Engineer: The target is a repressor from Candidatus Kaiserbacteria, possibly just one domain of it.

Target sequence: MKDTKKNRKWIKRRLYALHEQKYVSVHDENYSLSEIGQRLIEENKLWSLSIPKPEKWDGQWHVVVFDIPKQKAHVRISFVRMLQNLGFVYYQRSVWIHRHPCEDEVREIALFHDILPFVSFIKAVHVDGSHILRKHFEDS

Starting minibinder: MSEEEELKKELKEFKKKYKEANKVLDEVWEKFKNNKRMSAEEAAYFLELAIRAIKAQRDYRDFKFKYQERKQKR

Predicted complex (target, then binder):
């Protein structure tokens, strides 16, 4: 609390820069988040997503497969990092696997990046290398 | 203290700051979502908190990814 008062002049400079970067909108000397600012909020909420661990495993592997166009390379990088943050395991090129139900979380991430048409969800009762996958999720 | 134990302690410290940052961001986002009329000083205060918290979140994620990569190479 007291540190915020000491930072008042620095905060004033910061606000001017944030307005120039279009993160805030100004109306009658009042501030609100712009569309760009709201997108920043949405992105950071996605980083806070987690996949619930059920009491009992449903016996299915939850597989995400994607084919994102080359011109969206920056989006693909962000998407993959968010999958990694959720605990997905790399299986092979553009194929990532989770032990637990995850479609809602992945769909939300894909919608944010506007790539949902390029993402597919598969539930599998068996995948090659399942022993290694089981150990990964037990050790994590 | 071994290198691995030091890395685990450092990861724990990043995770603690990450959890605090999540709480701060939740409060900031609710403030902006529910208040369309902030003064310049209020907006700057809450945005500065948000930026610090976002940096803490990124720091944790970056460290976690590096730690996991080192663990796999061991």
């Amino acid at each position: 609390m007291k540190d915020t008062k000491k930072n008042r002049k620095w905060i004033k400079r910061r606000l001017y820069a944030l307005h120039e970067q279009k993160y805030v909108s100004v109306h009658d000397e009042n501030y609100s988040l712009s569309e760009i600012g709201q997108r920043l909020i949405e992105e950071n909420k996605l980083w806070s997503l987690s996949i619930p661990k059920p009491e009992k495993w449903d016996g299915q592997w939850h597989v995400v497969v994607f084919d994102i166009p080359k011109q969206k390379a920056h989006v693909r990088i962000s998407f993959v990092r968010m999958l990694q943050n959720l605990g997905f395991v790399y299986y092979q090129r553009s194929v990532w696997i989770h032990r637990h139900p995850c479609e809602d979380e992945v769909r939300e991430i894909a919608l944010f990046h506007d790539i949902l048409p390029f993402v597919s969800f598969i539930k599998a009762v068996h995948v090659d290398g399942s022993h290694i996958l089981r150990k990964h999720f037990e050790d994590s | 203290m071994s290198e691995e134990e030091e890395l685990k302690k450092e990861l724990k410290e990043f995770k603690k700051k990450y959890k605090e940052a999540n709480k701060v961001l939740d409060e900031v986002w609710e403030k902006f979502k529910n208040n369309k009329r902030m003064s310049a000083e209020e907006a700057a205060y809450f945005l500065e908190l948000a930026i610090r918290a976002i940096k803490a979140q990124r720091d944790y994620r970056d460290f976690k990814f590096k730690y996991q990569e080192r663990k796999q190479k061991r």

Analyst: All structures and binding effects here are predicted, not measured.

Engineer: Would F46Y leave the binder binding the target any differently?

Analyst: No, essentially no differently in the prediction. Neither ring at this position in the binder's second helix keeps a lasting contact with the target, so the added hydroxyl has no evident partner. F46 stays.

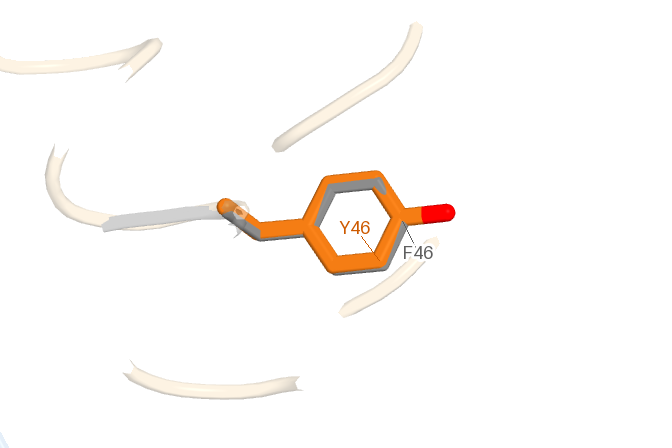
F46Y, with no target residue near enough to draw; close-ups show old side chains in gray, new ones in orange and target residues in blue. Dashes in these pictures mark polar contacts in a single prediction; the description keeps to bonds found in a majority of the models.

Engineer: Does Q57Y with R61T give the target a stronger partner than the parent sequence?

Analyst: No, a far weaker one is predicted. In the binder's second helix, Q57 grazes the target's N44 and S48, and R61 lies against its W47. The variant has no reliable placement on the target, so I can't describe new contacts or separate the substitutions. Both are dropped.

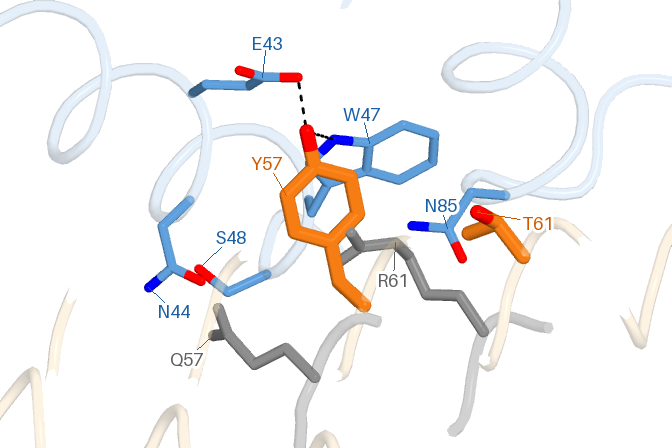
Q57Y and R61T near target residues N44, W47, S48 and N85.

Engineer: I'm thinking about A53T. Worth it?

Analyst: Probably, yes. A gain in binding is predicted. In the second helix, A53 has no steady partner, while threonine just reaches the target's N44. Binder N22 gains a hydrogen bond to that same asparagine, and binder W29 replaces F32 against the target's L33. The benefit may come from these surrounding adjustments. A53T joins the parent sequence.

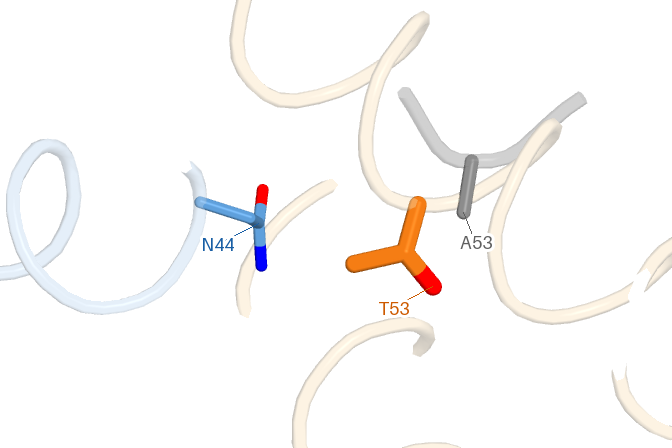
A53T beside target residue N44.

Engineer: Would F46M change binding?

Analyst: Yes, it is predicted to be much weaker. In the current parent sequence, F46 rests against the target's L33. Methionine loses that contact, and binder M38 loses its packing with the target's Y31 and S32. Since tyrosine was tolerated earlier, an aromatic ring may support this region better than a flexible chain. F46 stays.

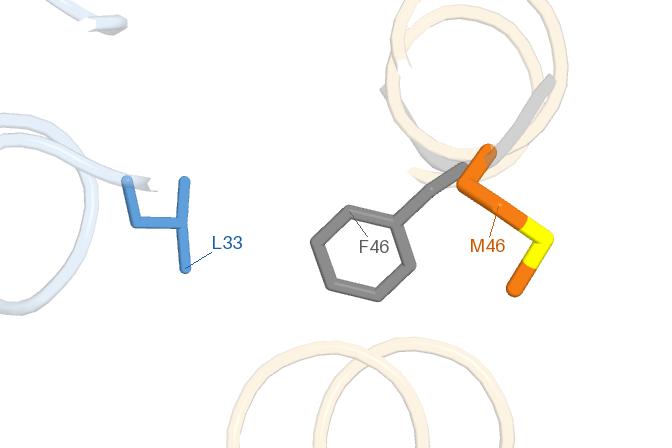
F46M beside target residue L33.

Engineer: Could you check whether R61F makes a stronger partner?

Analyst: It makes a far weaker one, by prediction. Binder R61 lies against the target's W47, close to the like charge of target R81. Phenylalanine removes that charge but contacts the target's N85 instead, while binder K64 loses its hydrogen bond to the N85 backbone and binder F65 loses its packing there. The ring may disturb its neighbors. R61 stays.

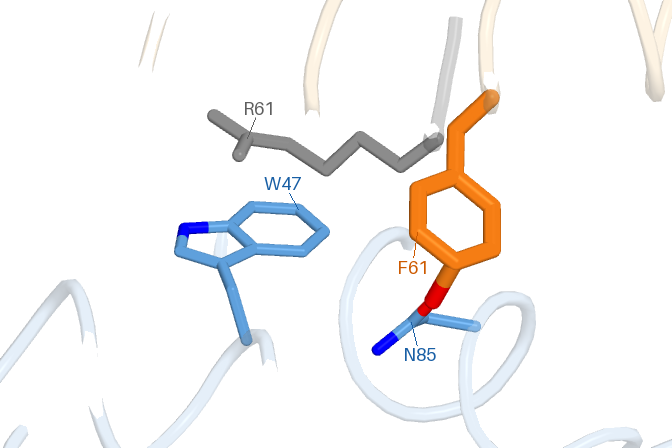
R61F with target residues W47 and N85.

Engineer: Is K64L worth making?

Analyst: Probably not; binding is predicted to fall sharply. Late in the second helix, K64 hydrogen-bonds to the target's N85, including its backbone. Leucine's side chain cannot donate a hydrogen bond and only brushes N85. Binder Q57 also lets go of the target's W47. This site seems to need a long polar side chain, and K64 stays.

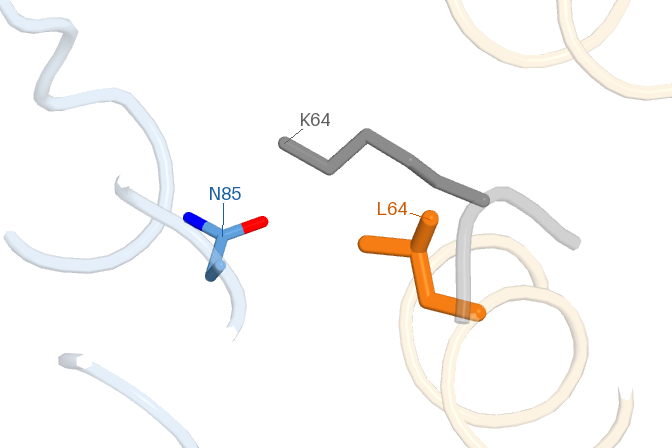
K64L beside target residue N85.

Engineer: Would R61F together with K66E bind any differently?

Analyst: Yes, far more weakly in the model. Position 66 has no lasting target contact with either charge. This time F61 touches both W47 and N85 of the target, yet binder Q57 and K64 lose their hydrogen bonds to those residues' backbones. Keeping the tryptophan contact is apparently not enough. Neither substitution is kept.

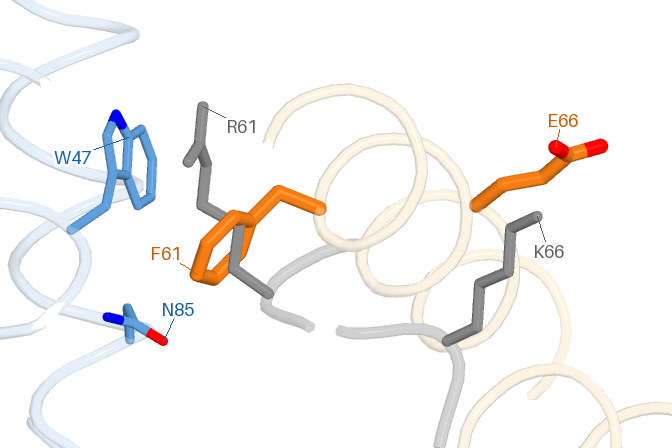
R61F and K66E, with target residues W47 and N85.

Engineer: Does Q57R give the target a stronger partner?

Analyst: No, a much weaker one is expected. Binder Q57 touches the target's W47 and hydrogen-bonds to its backbone. Arginine keeps the touch but loses the bond, and binder D62 loses its salt bridge with the target's R81. Glutamine's shorter, neutral side chain probably fits the backbone geometry better, so it stays.

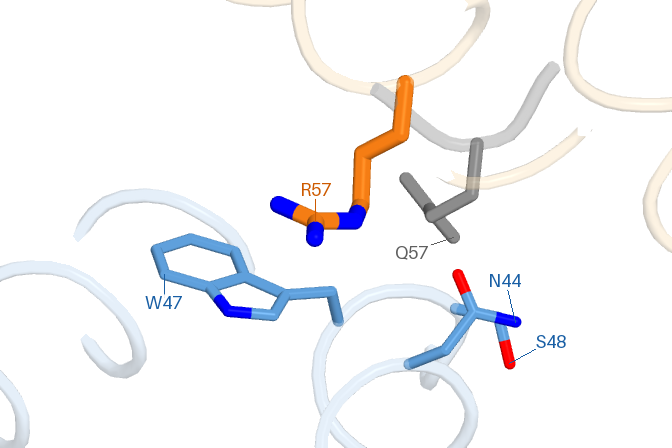
Q57R among target residues N44, W47 and S48.

Engineer: What about L47D with D62S?

Analyst: Probably not worth it; a large drop in binding is predicted. Binder L47 nestles against the target's L18 and V24, and binder D62 pairs with its R81. No dependable arrangement emerges for the variant. Putting a charge against hydrophobic side chains is a likely cost, but the lost acid at 62 could contribute too. Both are dropped.

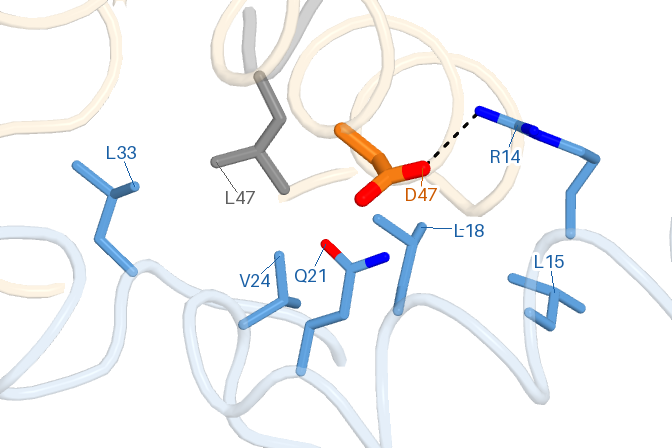
L47D near target residues R14, L15, L18, V24 and L33.

Engineer: Would N22L with Q68A alter binding?

Analyst: Yes, the prediction is much weaker binding. In the first helix, N22 hydrogen-bonds to the target's N44, whereas leucine only skims N44, K45 and S48. Position 68 has no steady partner either way. Binder Y18 gains contacts, but binder Q57 loses its bond to the target's W47 backbone. Lost polar contacts may explain the fall, though neither substitution is isolated. Neither is kept.

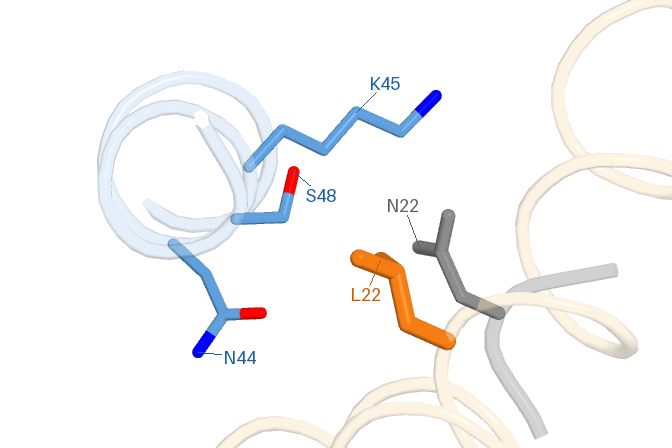
N22L near target residues N44, K45 and S48.

Engineer: Can you check whether A44K gives a stronger partner?

Analyst: It gives a weaker one in the prediction. In the second helix, A44 sits against the target's I11. Lysine keeps that contact without adding a polar partner, and the distant salt bridge from binder D62 to target R81 disappears. A long, charged side chain probably suits this hydrophobic spot poorly. A44 stays.

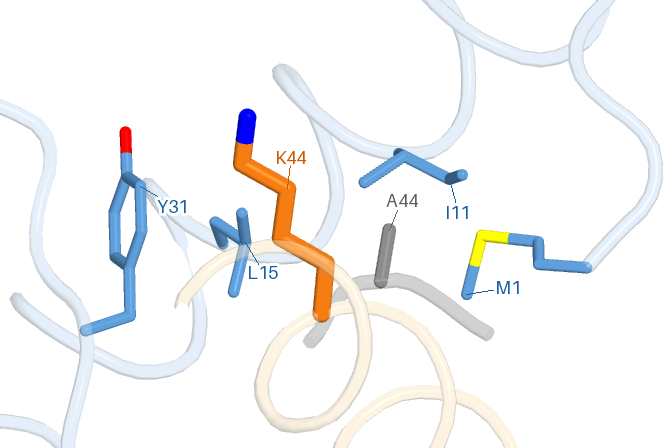
A44K near target residues M1, I11, L15 and Y31.

Engineer: I'm considering A40W. Worth it?

Analyst: Probably not; binding is predicted to fall steeply. At the start of the second helix, A40 rests on the target's Y31. Tryptophan also reaches the target's R8, I11 and L15, so the contacts alone don't explain the loss. Its bulk may crowd a place where the proteins approach closely. A40 stays.

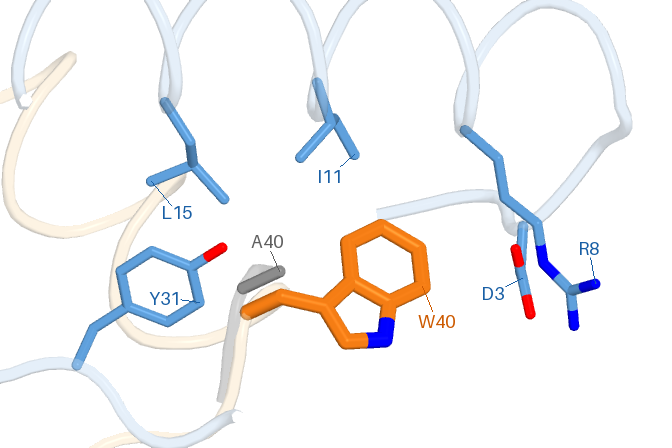
A40W among target residues R8, I11, L15 and Y31.

Engineer: Would I54F, Q57D and R61L together bind any differently?

Analyst: Yes, far more weakly, as modelled. Binder I54 meets the target's L40 and N44, while binder Q57 and R61 hold its W47. With successive turns of the helix changed, the variant cannot be placed with any certainty. I can't apportion the loss, and all are dropped.

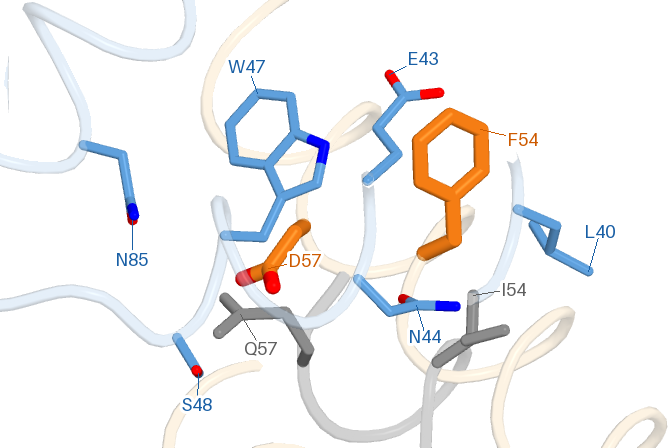
I54F and Q57D near target residues L40, N44, W47 and S48.

Engineer: Does A43E with E48D make a stronger partner?

Analyst: No, a weaker one is predicted. In the second helix, A43 contacts the target's Y31, and glutamate loses that contact. The shorter D48 preserves E48's salt bridge with the target's R14 and also touches its L18. The binder shifts, bringing its E41 near the like-charged target D3. The lost Y31 contact or the shift may be responsible, but the substitutions aren't separated. Neither is kept.

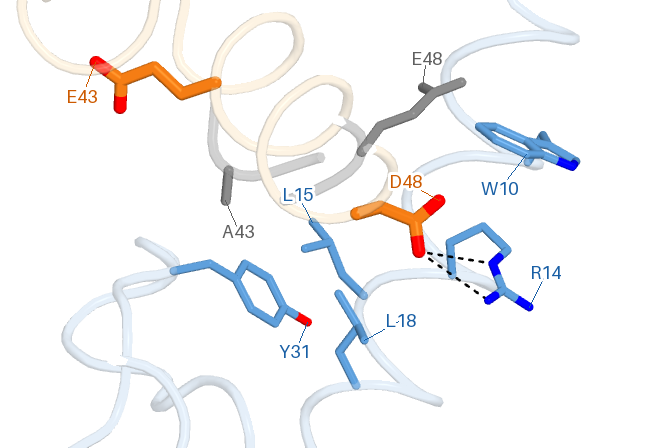
A43E and E48D near target residues W10, R14, L18 and Y31.

Engineer: Are L25F and I51F worth making together?

Analyst: Probably, yes. Binding is predicted to improve. In the first helix, L25 only grazes the target's N44, whereas F25 rests on its I41. In the second, I51 hardly reaches the target's L18, whereas F51 settles against L18, Y23 and L40. The larger rings plausibly fill spare hydrophobic space, outweighing binder N22's lost hydrogen bond. Both enter the parent sequence, with their separate effects unknown.

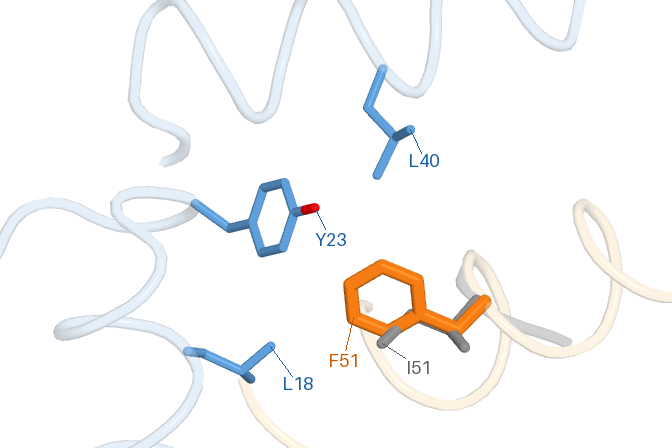
I51F among target residues L18, Y23 and L40.

Engineer: Would W29Y, S39P and D62N change binding?

Analyst: Yes, it is predicted to be stronger. In the first helix, W29 touches the target's L33 and K45; Y29 touches I41 and K45, while binder F32 takes up L33. In the loop, S39 brushes the target's Y31, and P39 brushes E29 through Y31. N62 gives up D62's now faint contact with the target's R81. Better aromatic fit or a stiffer loop could help, but no substitution earns individual credit. All are carried forward.

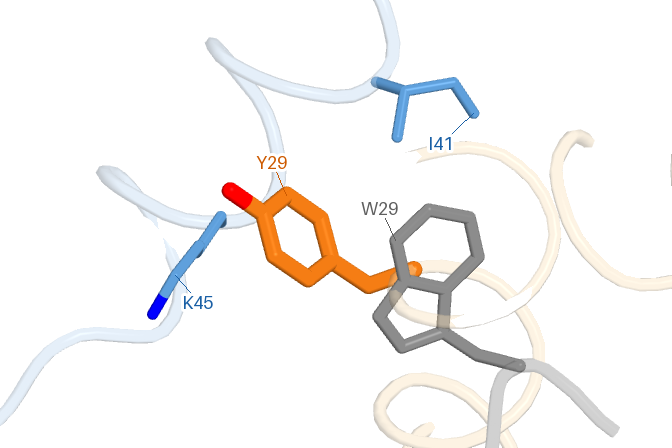
W29Y with target residues I41 and K45, the old binder laid onto the new pose.

Engineer: Do N22L, M38L and R61F give the target a stronger partner?

Analyst: No, a far weaker one is expected. N22 only skims the target's S48, while L22 packs with W47 and S48. Loop residue 38 keeps its backbone hydrogen bond to the target's Y31. F61 extends the old W47 contact to the target's R81 and N85. However, binder Q57 loses its bonds to the target's W47 and S48, and binder N35 its bond to target L33. Extra packing apparently doesn't compensate, consistent with the earlier R61F variants. None is kept.

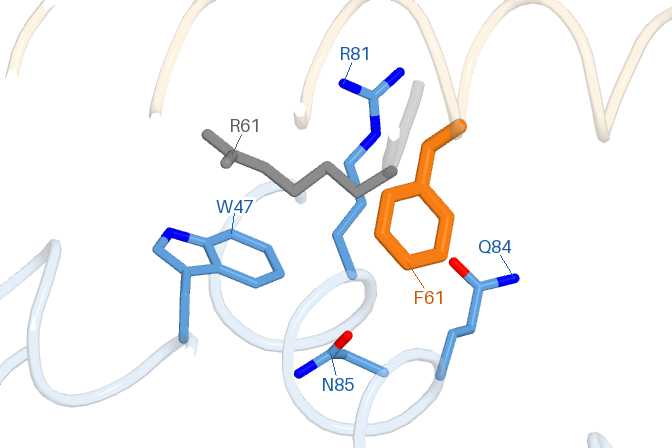
R61F among target residues W47, R81, Q84 and N85.

Engineer: I'm thinking about P39Y with E41M. Worth it?

Analyst: Probably not; binding is predicted to fall. Y39 turns proline's light loop contacts into packing with the target's N30. E41 touches the target's I11, and methionine additionally reaches its M1, K2 and D3. Binder Q57 loses its bond to the target's S48. The new contacts may be worth little if the target's terminus is mobile, though the cause is unclear. Both are dropped.

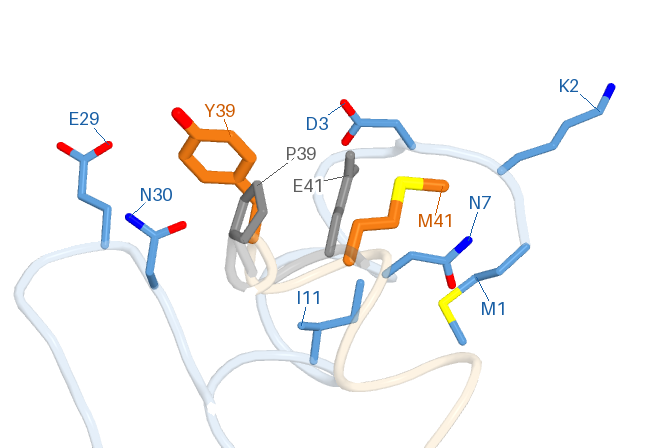
P39Y and E41M near target residues M1, K2, D3, I11 and N30.

Engineer: Which design is best overall?

Analyst: The one carrying L25F, W29Y, S39P, I51F, A53T and D62N. Its modelled interface is confident, and it is predicted to bind far better than the start.

Final sequence: MSEEEELKKELKEFKKKYKEANKVFDEVYEKFKNNKRMPAEEAAYFLELAFRTIKAQRDYRNFKFKYQERKQKR

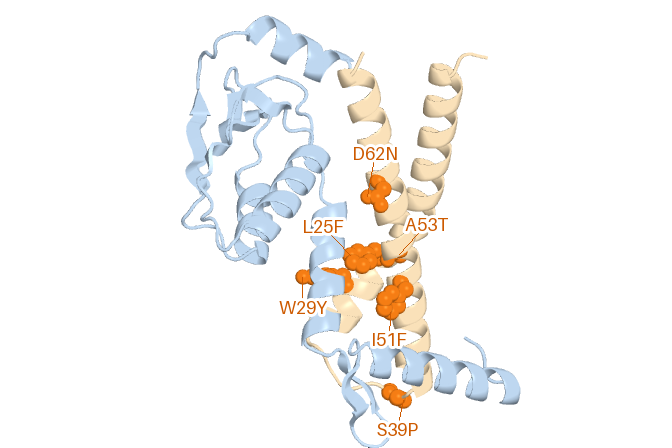
The whole final complex, with the target pale blue, the binder pale orange and side chains that differ from the start as orange spheres.

Engineer: What does this target want from a binder?

Analyst: The predictions favor hydrophobic side chains sized to their sites. Binder F25, Y29 and F32 cover the target's L33, I41, N44 and K45, while binder L47, F51 and I54 cover its L18, Y23, V24 and L40. They also favor an aromatic ring at binder position 46, threonine at 53, and alanines at 40, 43 and 44 facing the target's I11, L15 and Y31.

Around that packing, the favored design has polar anchors: the binder loop bonds to the backbones of target Y31 and L33, and binder E48 pairs with target R14. Binder Q57, R61 and K64, alongside F65, hold the target's W47, S48 and N85.

The predictions argue against bulk or charge at the small alanine sites, probably against an acid at binder position 47, and against replacing Q57, R61 or K64, even when the replacement touches more of the target.